Engineer: The target is a putative transcriptional regulator from Listeriaceae: MQKRKIDFSCGADVTSSVIGGKWKLQILFRLMDKTIRFNEFRRLIPEITQRMLTLQLRELEEDGIVHREIYHQIPPKVEYSLTDLGESLIPLVRAMCDWGDINKNTIINNRTITKHTKEPSQL

The starting minibinder is: PDVLDELIEEIFAIVDSFKTLEDRVKVFKGLVMEYFPPDESDEEPQKILADALAKIDPELAEEVAKEFLKDPELKNFGKLLKKELKKQ

The predicted pose of the binder on its target:
């Protein structure tokens, strides 16, 4: 079990710690208004490994953002949903997605121009 | 602490809460399809799970292997489990 940061310097530091990480925004986006099973995340985010998804969901659960419900039936059902605290993040997640959608082409252009004009020996 | 080891411990706890071997096999199958589905691009989780099951509960492992070899989707896990059981 890995200890995570608790010595925050400001509100941005808290938020960054909670939604930071490679996949957490995509996980939260998929949980908007729905309950999702573990293997559905793998289909929706095909690049994520089982190990990374397990870790990301465990951290979101530990932070009180995501709820995991286990139905002890045959076969078992395991579902993930947002808590009340997780729901309070959704306006932020939506704003981040909207900014990305608006600025996608600008970011792609900036990175493409930089790569095409920069050779290994140029610095 | 490896996050997969913690998940595997939780899976075994769920499986062990069921009384019959037949039910435990069905429950284990459901949890495999949920958490450890077949994935040719990422075989490590299934290898870790198969090794753990063969070591911790060989009786369940034998019955799971028998059932999984009959299932086209889970046949490769069944083969992995047979291989791990031979190492015992």
């Amino acid at each position: 079990m890995q200890k995570r940061k608790i010595d925050f310097s400001c509100g941005a530091d808290v938020t960054s710690s909670v939604i930071g990480g490679k996949w957490k925004l995509q996980i939260l986006f998929r949980l908007m208004d729905k309950t999702i099973r573990f293997n559905e995340f793998r289909r929706l985010i095909p690049e994520i490994t089982q190990r990374m998804l397990t870790l990301q969901l465990r951290e979101l659960e530990e932070d009180g953002i995501v709820h995991r419900e286990i139905y002890h039936q045959i076969p078992p059902k395991v579902e993930y949903s947002l808590t009340d605290l997780g729901e309070s993040l959704i306006p932020l997640v939506r704003a981040m997605c909207d900014w990305g959608d608006i600025n996608k082409n600008t970011i792609i252009n900036n990175r493409t121009i930089t790569k095409h004009t920069k050779e290994p020996s140029q610095l | 602490p490896d996050v997969l080891d913690e998940l595997i411990e939780e899976i075994f706890a769920i499986v062990d809460s069921f009384k019959t071997l037949e039910d435990r096999v069905k429950v284990f199958k459901g949890l495999v399809m949920e958490y450890f589905p077949p994935d040719e691009s990422d075989e490590e989780p299934q290898k870790i799970l198969a090794d753990a099951l063969a070591k911790i509960d060989p009786e369940l492992a034998e019955e799971v292997a028998k059932e999984f070899l009959k299932d086209p989707e889970l046949k490769n896990f069944g083969k992995l489990l047979k291989k791990e059981l031979k190492k015992q």

Analyst: All structures and outcomes discussed here are computed predictions, not measurements.

Engineer: The first design changes binder Leu4 to Gln and Ile14 to Leu, both in helix 1. Leu4 rests against target Arg51, and Ile14 against target Ile70 and His72. What happens?

Analyst: Predicted binding is stronger, and this becomes the reference, the design to build on and compare against. Gln4 stays against target Arg51 and adds a hydrogen bond to Gln50, while Leu14 extends its contacts to target Pro76. Either the polar partner or the extra packing could explain the gain.

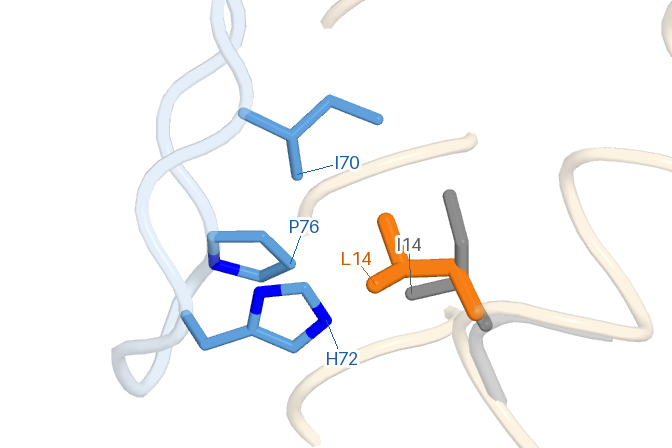
Binder Ile14 to Leu, with the old side chain gray, the new one orange, and target Ile70, His72 and Pro76 blue. These views use one predicted model apiece and draw its polar contacts as dashes; only those that persist from model to model count as bonds in the text.

Engineer: What about Asp2 to Glu with Leu7 to Thr? Binder Asp2 forms a salt bridge with target Arg51, and Leu7 lies against target Thr54.

Analyst: That ranks far worse, and the binder cannot be placed reliably. Threonine may offer too little nonpolar surface, or glutamate may misplace the charge, but there are no dependable contacts to tell.

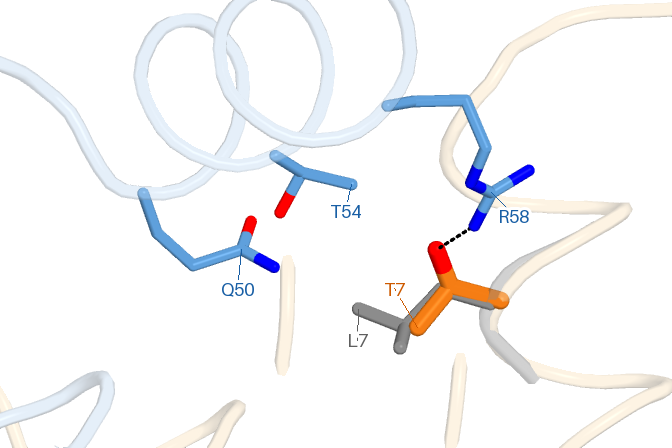
Binder Leu7 to Thr, with target Gln50, Thr54 and Arg58.

Engineer: Binder Val3 touches target Arg51, Thr54, Leu55 and Arg58, while Val27, in binder helix 2, meets target Pro76. How does Val3 to Ala with Val27 to Glu fare?

Analyst: Predicted binding is much weaker, with no trustworthy arrangement of the complex. A charge beside the nonpolar proline ring is plausibly costly, though this design cannot separate the mutations.

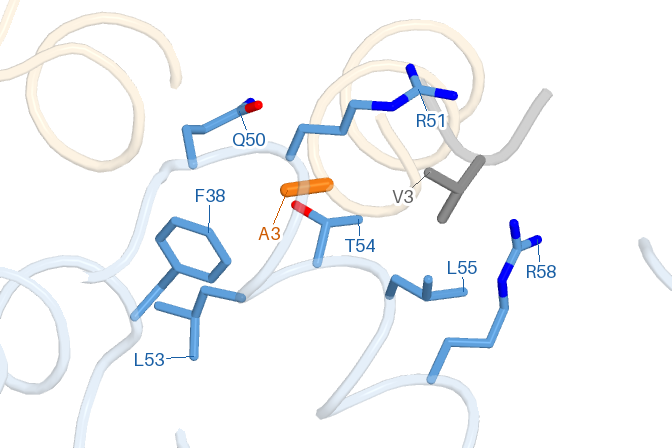
Binder Val3 to Ala, overlaid on the reference pose, with target residues including Arg51, Thr54, Leu55 and Arg58.

Engineer: And Tyr35 to Phe alone? This binder helix 2 ring sits against target Phe38 and Val78 and hydrogen-bonds to target Tyr80, while its backbone bonds to target Gln50.

Analyst: It ranks higher and becomes the reference. Phe35 keeps the packing and backbone bond but loses the bond to target Tyr80. This largely nonpolar site seems to prefer a ring without a hydroxyl, perhaps because that bond does not repay the cost of shedding water.

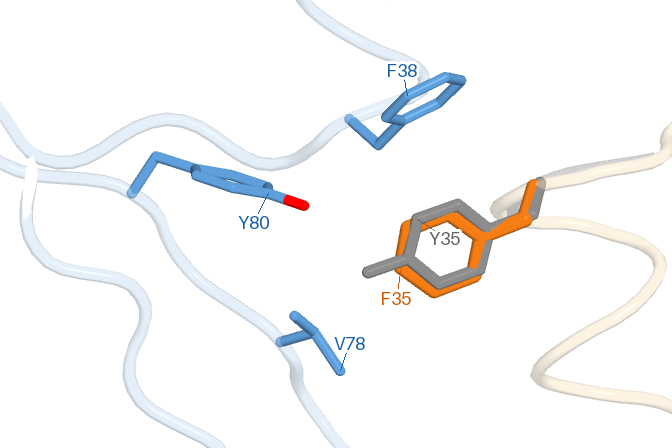
Binder Tyr35 to Phe, with target Phe38, Val78 and Tyr80.

Engineer: Binder Val27 now touches Ile74 and Pro76 in a target loop. What does Val27 to Ile do?

Analyst: It is predicted to diminish binding. Ile27 keeps target Pro76 but loses Ile74, and binder Leu14 and Phe18 both come away from that proline. The extra bulk may disturb the fit around the loop.

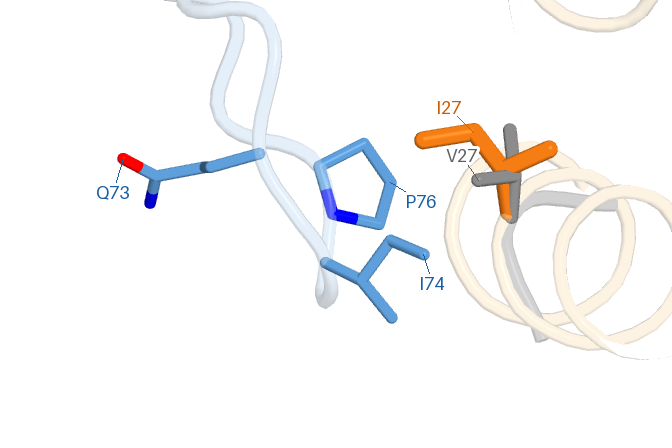
Binder Val27 to Ile, with target Gln73, Ile74 and Pro76.

Engineer: Consider Leu7 to Glu with Leu14 to Met. Binder Leu7 contacts target Thr54, and Leu14 contacts target Ile70 and Pro76.

Analyst: The design ranks far lower. Yet Glu7 keeps target Thr54 and gains salt bridges to Arg58 and Arg68, and Met14 retains leucine's partners. The contacts do not explain the drop. Partly burying a charge at position 7 may cost more than the bridges return, though methionine could also contribute.

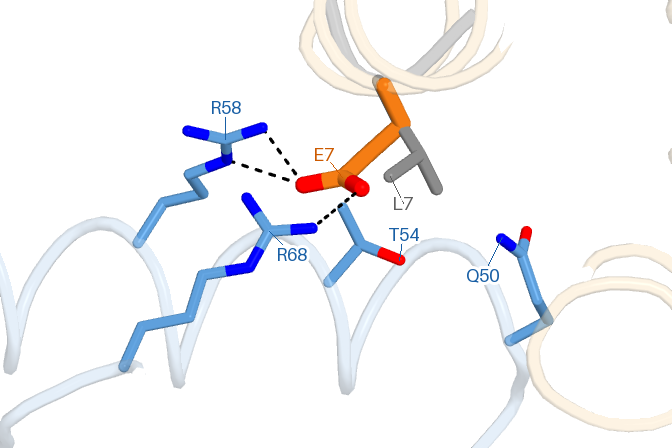
Binder Leu7 to Glu, with target Gln50, Thr54, Arg58 and Arg68.

Engineer: What of Glu6 to Tyr with Leu7 to Met? Binder Glu6 touches target Met1 and pairs with target Arg58, next to where Leu7 meets target Thr54.

Analyst: Predicted binding is weaker. Tyr6 lies against target Arg58 without a salt bridge, and Met7 reaches target Phe38 as well as Thr54. The bulky ring or the more flexible methionine may fit less well, but neither is isolated here.

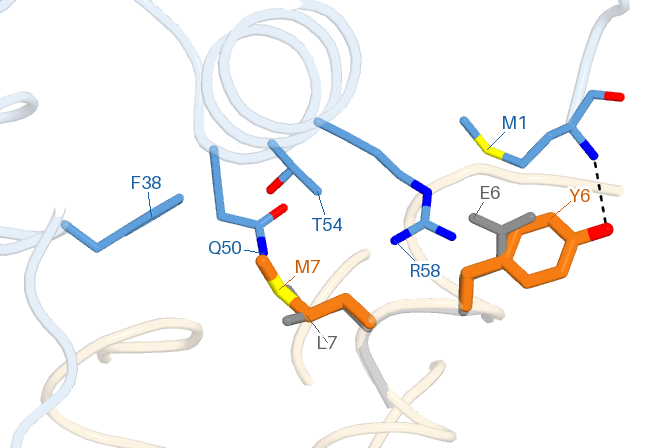
Binder Leu7 to Met and Glu6 to Tyr, with target Met1, Phe38, Gln50, Thr54 and Arg58.

Engineer: Suppose Val3 to Ala comes with Leu14 to Phe. In the reference, Val3 touches target Thr54 and Leu55, and Leu14 touches target Ile70 and Pro76.

Analyst: It ranks about the same, so the reference stays. Ala3 keeps valine's partners and adds target Arg58, while Phe14 adds target Tyr71 and His72. Unless the effects cancel, alanine is tolerated, which points to Val27 to Glu as the likelier cause of the earlier drop.

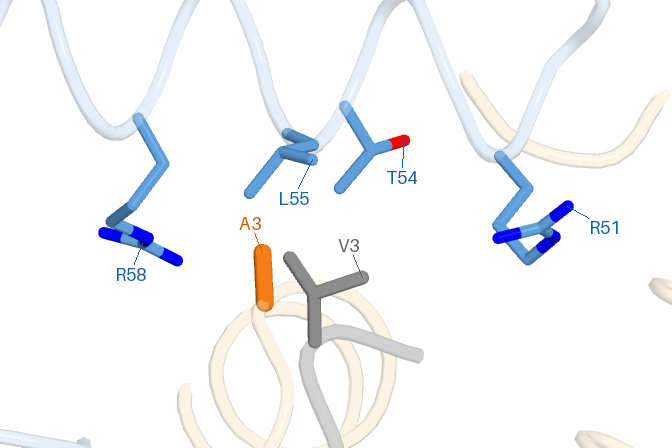
Binder Val3 to Ala, with target Arg51, Thr54, Leu55 and Arg58.

Engineer: How about Ile48 to Glu and Ile56 to Lys, in binder helix 3? Neither isoleucine touches the target consistently.

Analyst: Predicted binding is essentially unchanged. Glu48 gains a salt bridge to target Arg51, and Lys56 finds no lasting partner. The bridge may add little because water competes for it, or because binder Asp2 already pairs with that arginine.

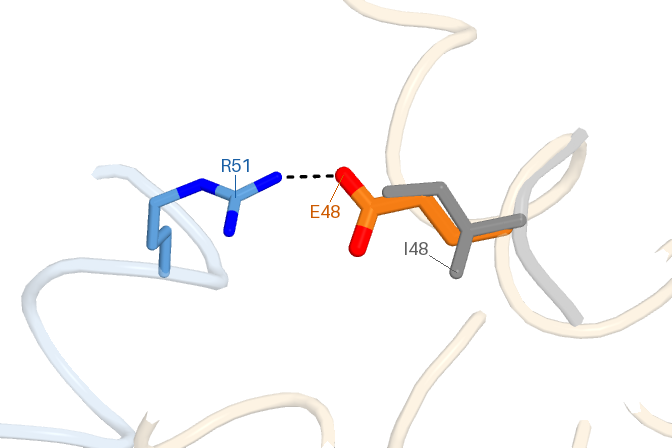
Binder Ile48 to Glu, with target Arg51.

Engineer: And Leu14 to Phe with Ala65 to Val? Binder Leu14 sits on target Ile70 and Pro76, while Ala65, in binder helix 4, has no regular target contact.

Analyst: This ranks about level with the reference. Phe14 adds target His72, and Val65 remains out of the interface. Position 14 again appears to have room for a ring without profiting from it.

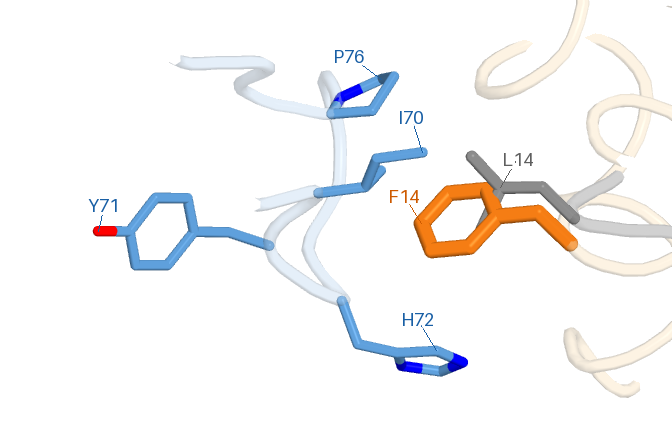
Binder Leu14 to Phe, with target Ile70, Tyr71, His72 and Pro76.

Engineer: Binder Glu34 forms a salt bridge with target Arg37, leans on Phe38 and hydrogen-bonds to the target backbone at Phe38 and Asn39. Binder Glu6 meets target Met1 and Arg58. What follows from Glu6 to Leu with Glu34 to Asp?

Analyst: The ranking hardly moves. Leu6 touches the same partners without a salt bridge, suggesting that charge is dispensable. Asp34 keeps only the bridge to target Arg37, probably being too short to reach the backbone. The acid may be enough, unless Leu6 is offsetting a loss.

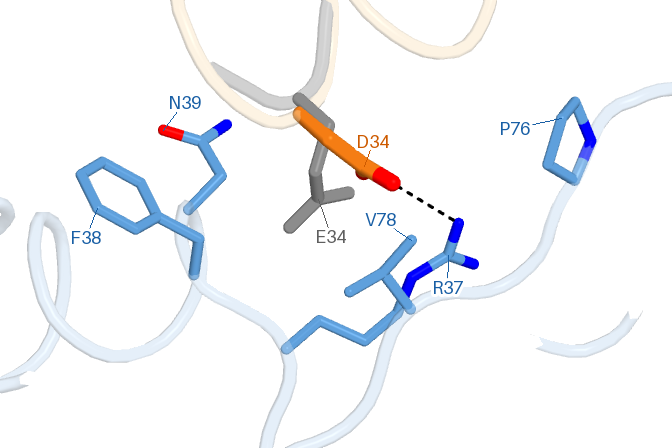
Binder Glu34 to Asp, with target Arg37, Phe38, Asn39, Pro76 and Val78.

Engineer: Take Glu10 to Asp with Glu34 to Leu. Binder Glu10 bridges to target Arg58 and Arg68, and Glu34 engages target Arg37 and the adjoining backbone.

Analyst: That is predicted to diminish binding greatly, and no reliable binding position emerges. Leucine cannot supply glutamate's polar bonds, and Asp10 may fall short of the arginines. Either could be responsible.

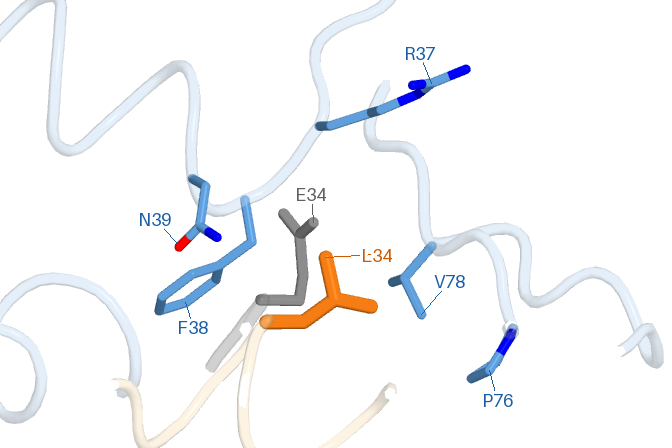
Binder Glu34 to Leu, with target Arg37, Phe38, Asn39, Pro76 and Val78.

Engineer: What does binder Glu34 to Tyr do by itself, at that same site by target Arg37, Phe38 and Asn39?

Analyst: It ranks far worse, leaving the binder's placement uncertain. Here the loss belongs to position 34 alone. A large neutral ring probably suits neither the arginine's charge nor the space beside the target backbone.

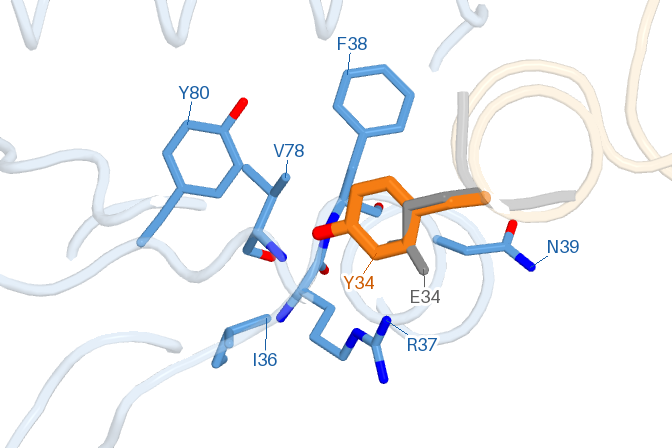
Binder Glu34 to Tyr, overlaid on the reference pose, with target residues including Arg37, Phe38 and Asn39.

Engineer: Leu31, in binder helix 2, rests on target Pro76. What about Leu31 to Ala?

Analyst: Predicted binding is much weaker. Ala31 only grazes the proline, and binder Phe18 loses contact with it. That Phe18 contact also disappears in designs that rank level, so the missing leucine bulk is the likelier cause.

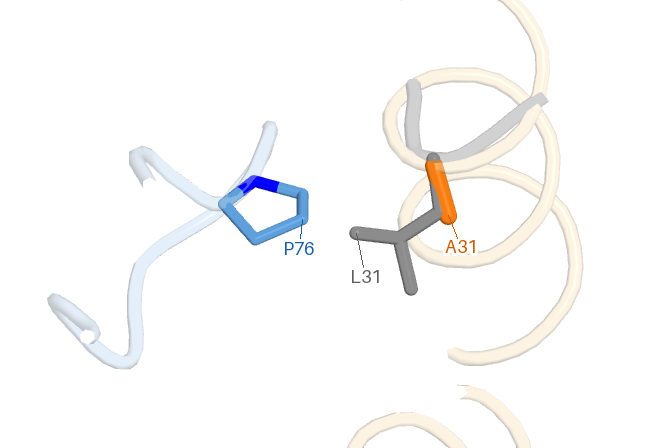
Binder Leu31 to Ala, with target Pro76.

Engineer: How does Gln4 to Arg with Glu34 to Gln fare? Binder Gln4 bonds to target Gln50 and touches Arg51, while Glu34 holds target Arg37, Phe38 and Asn39.

Analyst: It ranks far lower. Arg4 puts a positive charge near target Arg51. Gln34 loses the salt bridge and bonds instead to the target backbone at Pro76 and Val78. Both repulsion and the missing acid plausibly contribute.

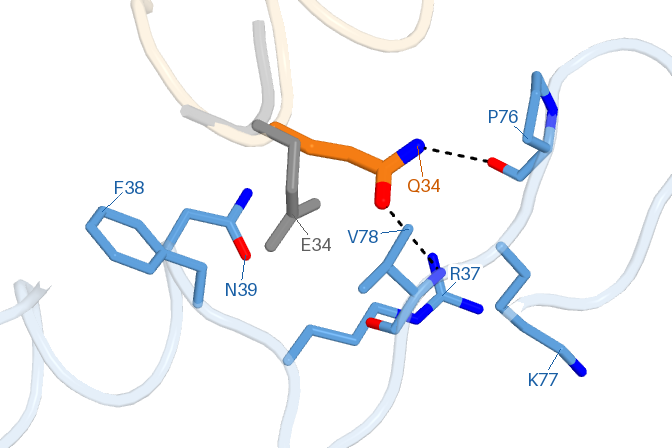
Binder Glu34 to Gln, with target residues including Arg37, Phe38, Pro76 and Val78.

Engineer: And Pro1 to Leu? The binder's first residue only brushes target Met1.

Analyst: Predicted binding stays about the same. Leu1 makes equally faint contact, so this end of the chain probably contributes little.

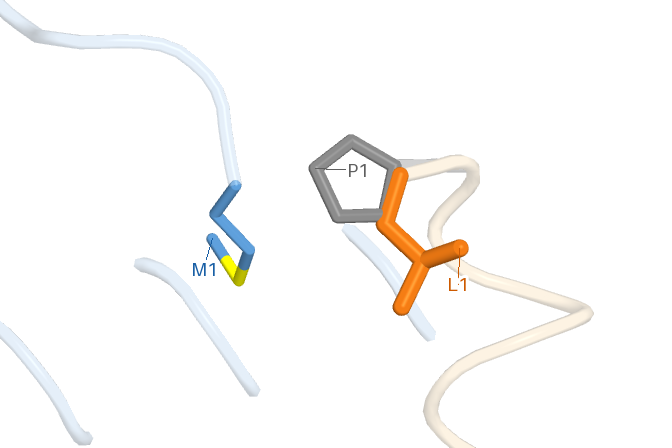
Binder Pro1 to Leu, with target Met1.

Engineer: What about Asp2 to Lys with Leu31 to Phe? Binder Asp2 pairs with target Arg51, and Leu31 lies on target Pro76.

Analyst: The design ranks much worse. Lys2 loses the salt bridge and scarcely reaches target Met1. Phe31 still meets target Pro76, but binder Leu14 and Phe18 no longer do, and binder Glu6 sits near the like charge of target Glu62. Charge reversal, crowding at the proline, or both may be the cause.

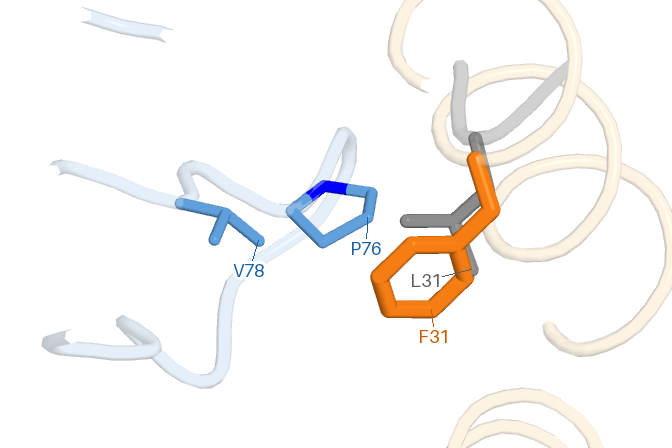
Binder Leu31 to Phe, with target Pro76 and Val78.

Engineer: Which design comes out best overall?

Analyst: The one carrying Leu4 to Gln, Ile14 to Leu and Tyr35 to Phe. It ranks far better than the start, and its interface is predicted with confidence.

Its sequence is: PDVQDELIEEIFALVDSFKTLEDRVKVFKGLVMEFFPPDESDEEPQKILADALAKIDPELAEEVAKEFLKDPELKNFGKLLKKELKKQ

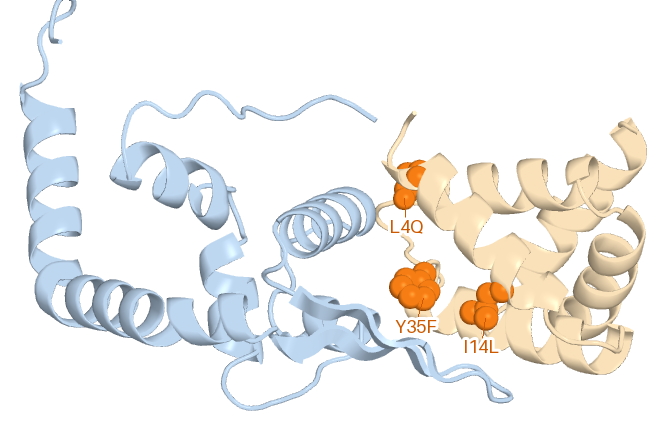
The final complex, with the target pale blue, the binder pale orange, and the mutated side chains Gln4, Leu14 and Phe35 as orange spheres.

Engineer: So what does this target want from a binder?

Analyst: The predictions favor closely fitted nonpolar side chains around the target stretch from Ile70 to Pro76, supplied by binder Leu14, Phe18, Val27 and Leu31. Position 14 appears to accept phenylalanine too, but isoleucine at 27 or alanine at 31 weakens predicted binding. Against target Phe38 and Val78, position 35 does better with phenylalanine than tyrosine.

They also favor acids facing the target's arginines: binder Asp2 at Arg51, Glu10 at Arg58 and Arg68, and Glu34, or perhaps Asp34, at Arg37. Along the target helix, they favor binder Gln4 by Gln50 and Leu7 on Thr54, although the evidence for positions 2, 4, 7 and 10 comes only from paired mutations.

Binder positions 1, 3, 48, 56 and 65 seem more forgiving. The predictions argue against positive charge near target Arg51, a neutral residue at binder position 34, and polar or charged replacements at 7 or 27. An added salt bridge does not by itself mean stronger predicted binding.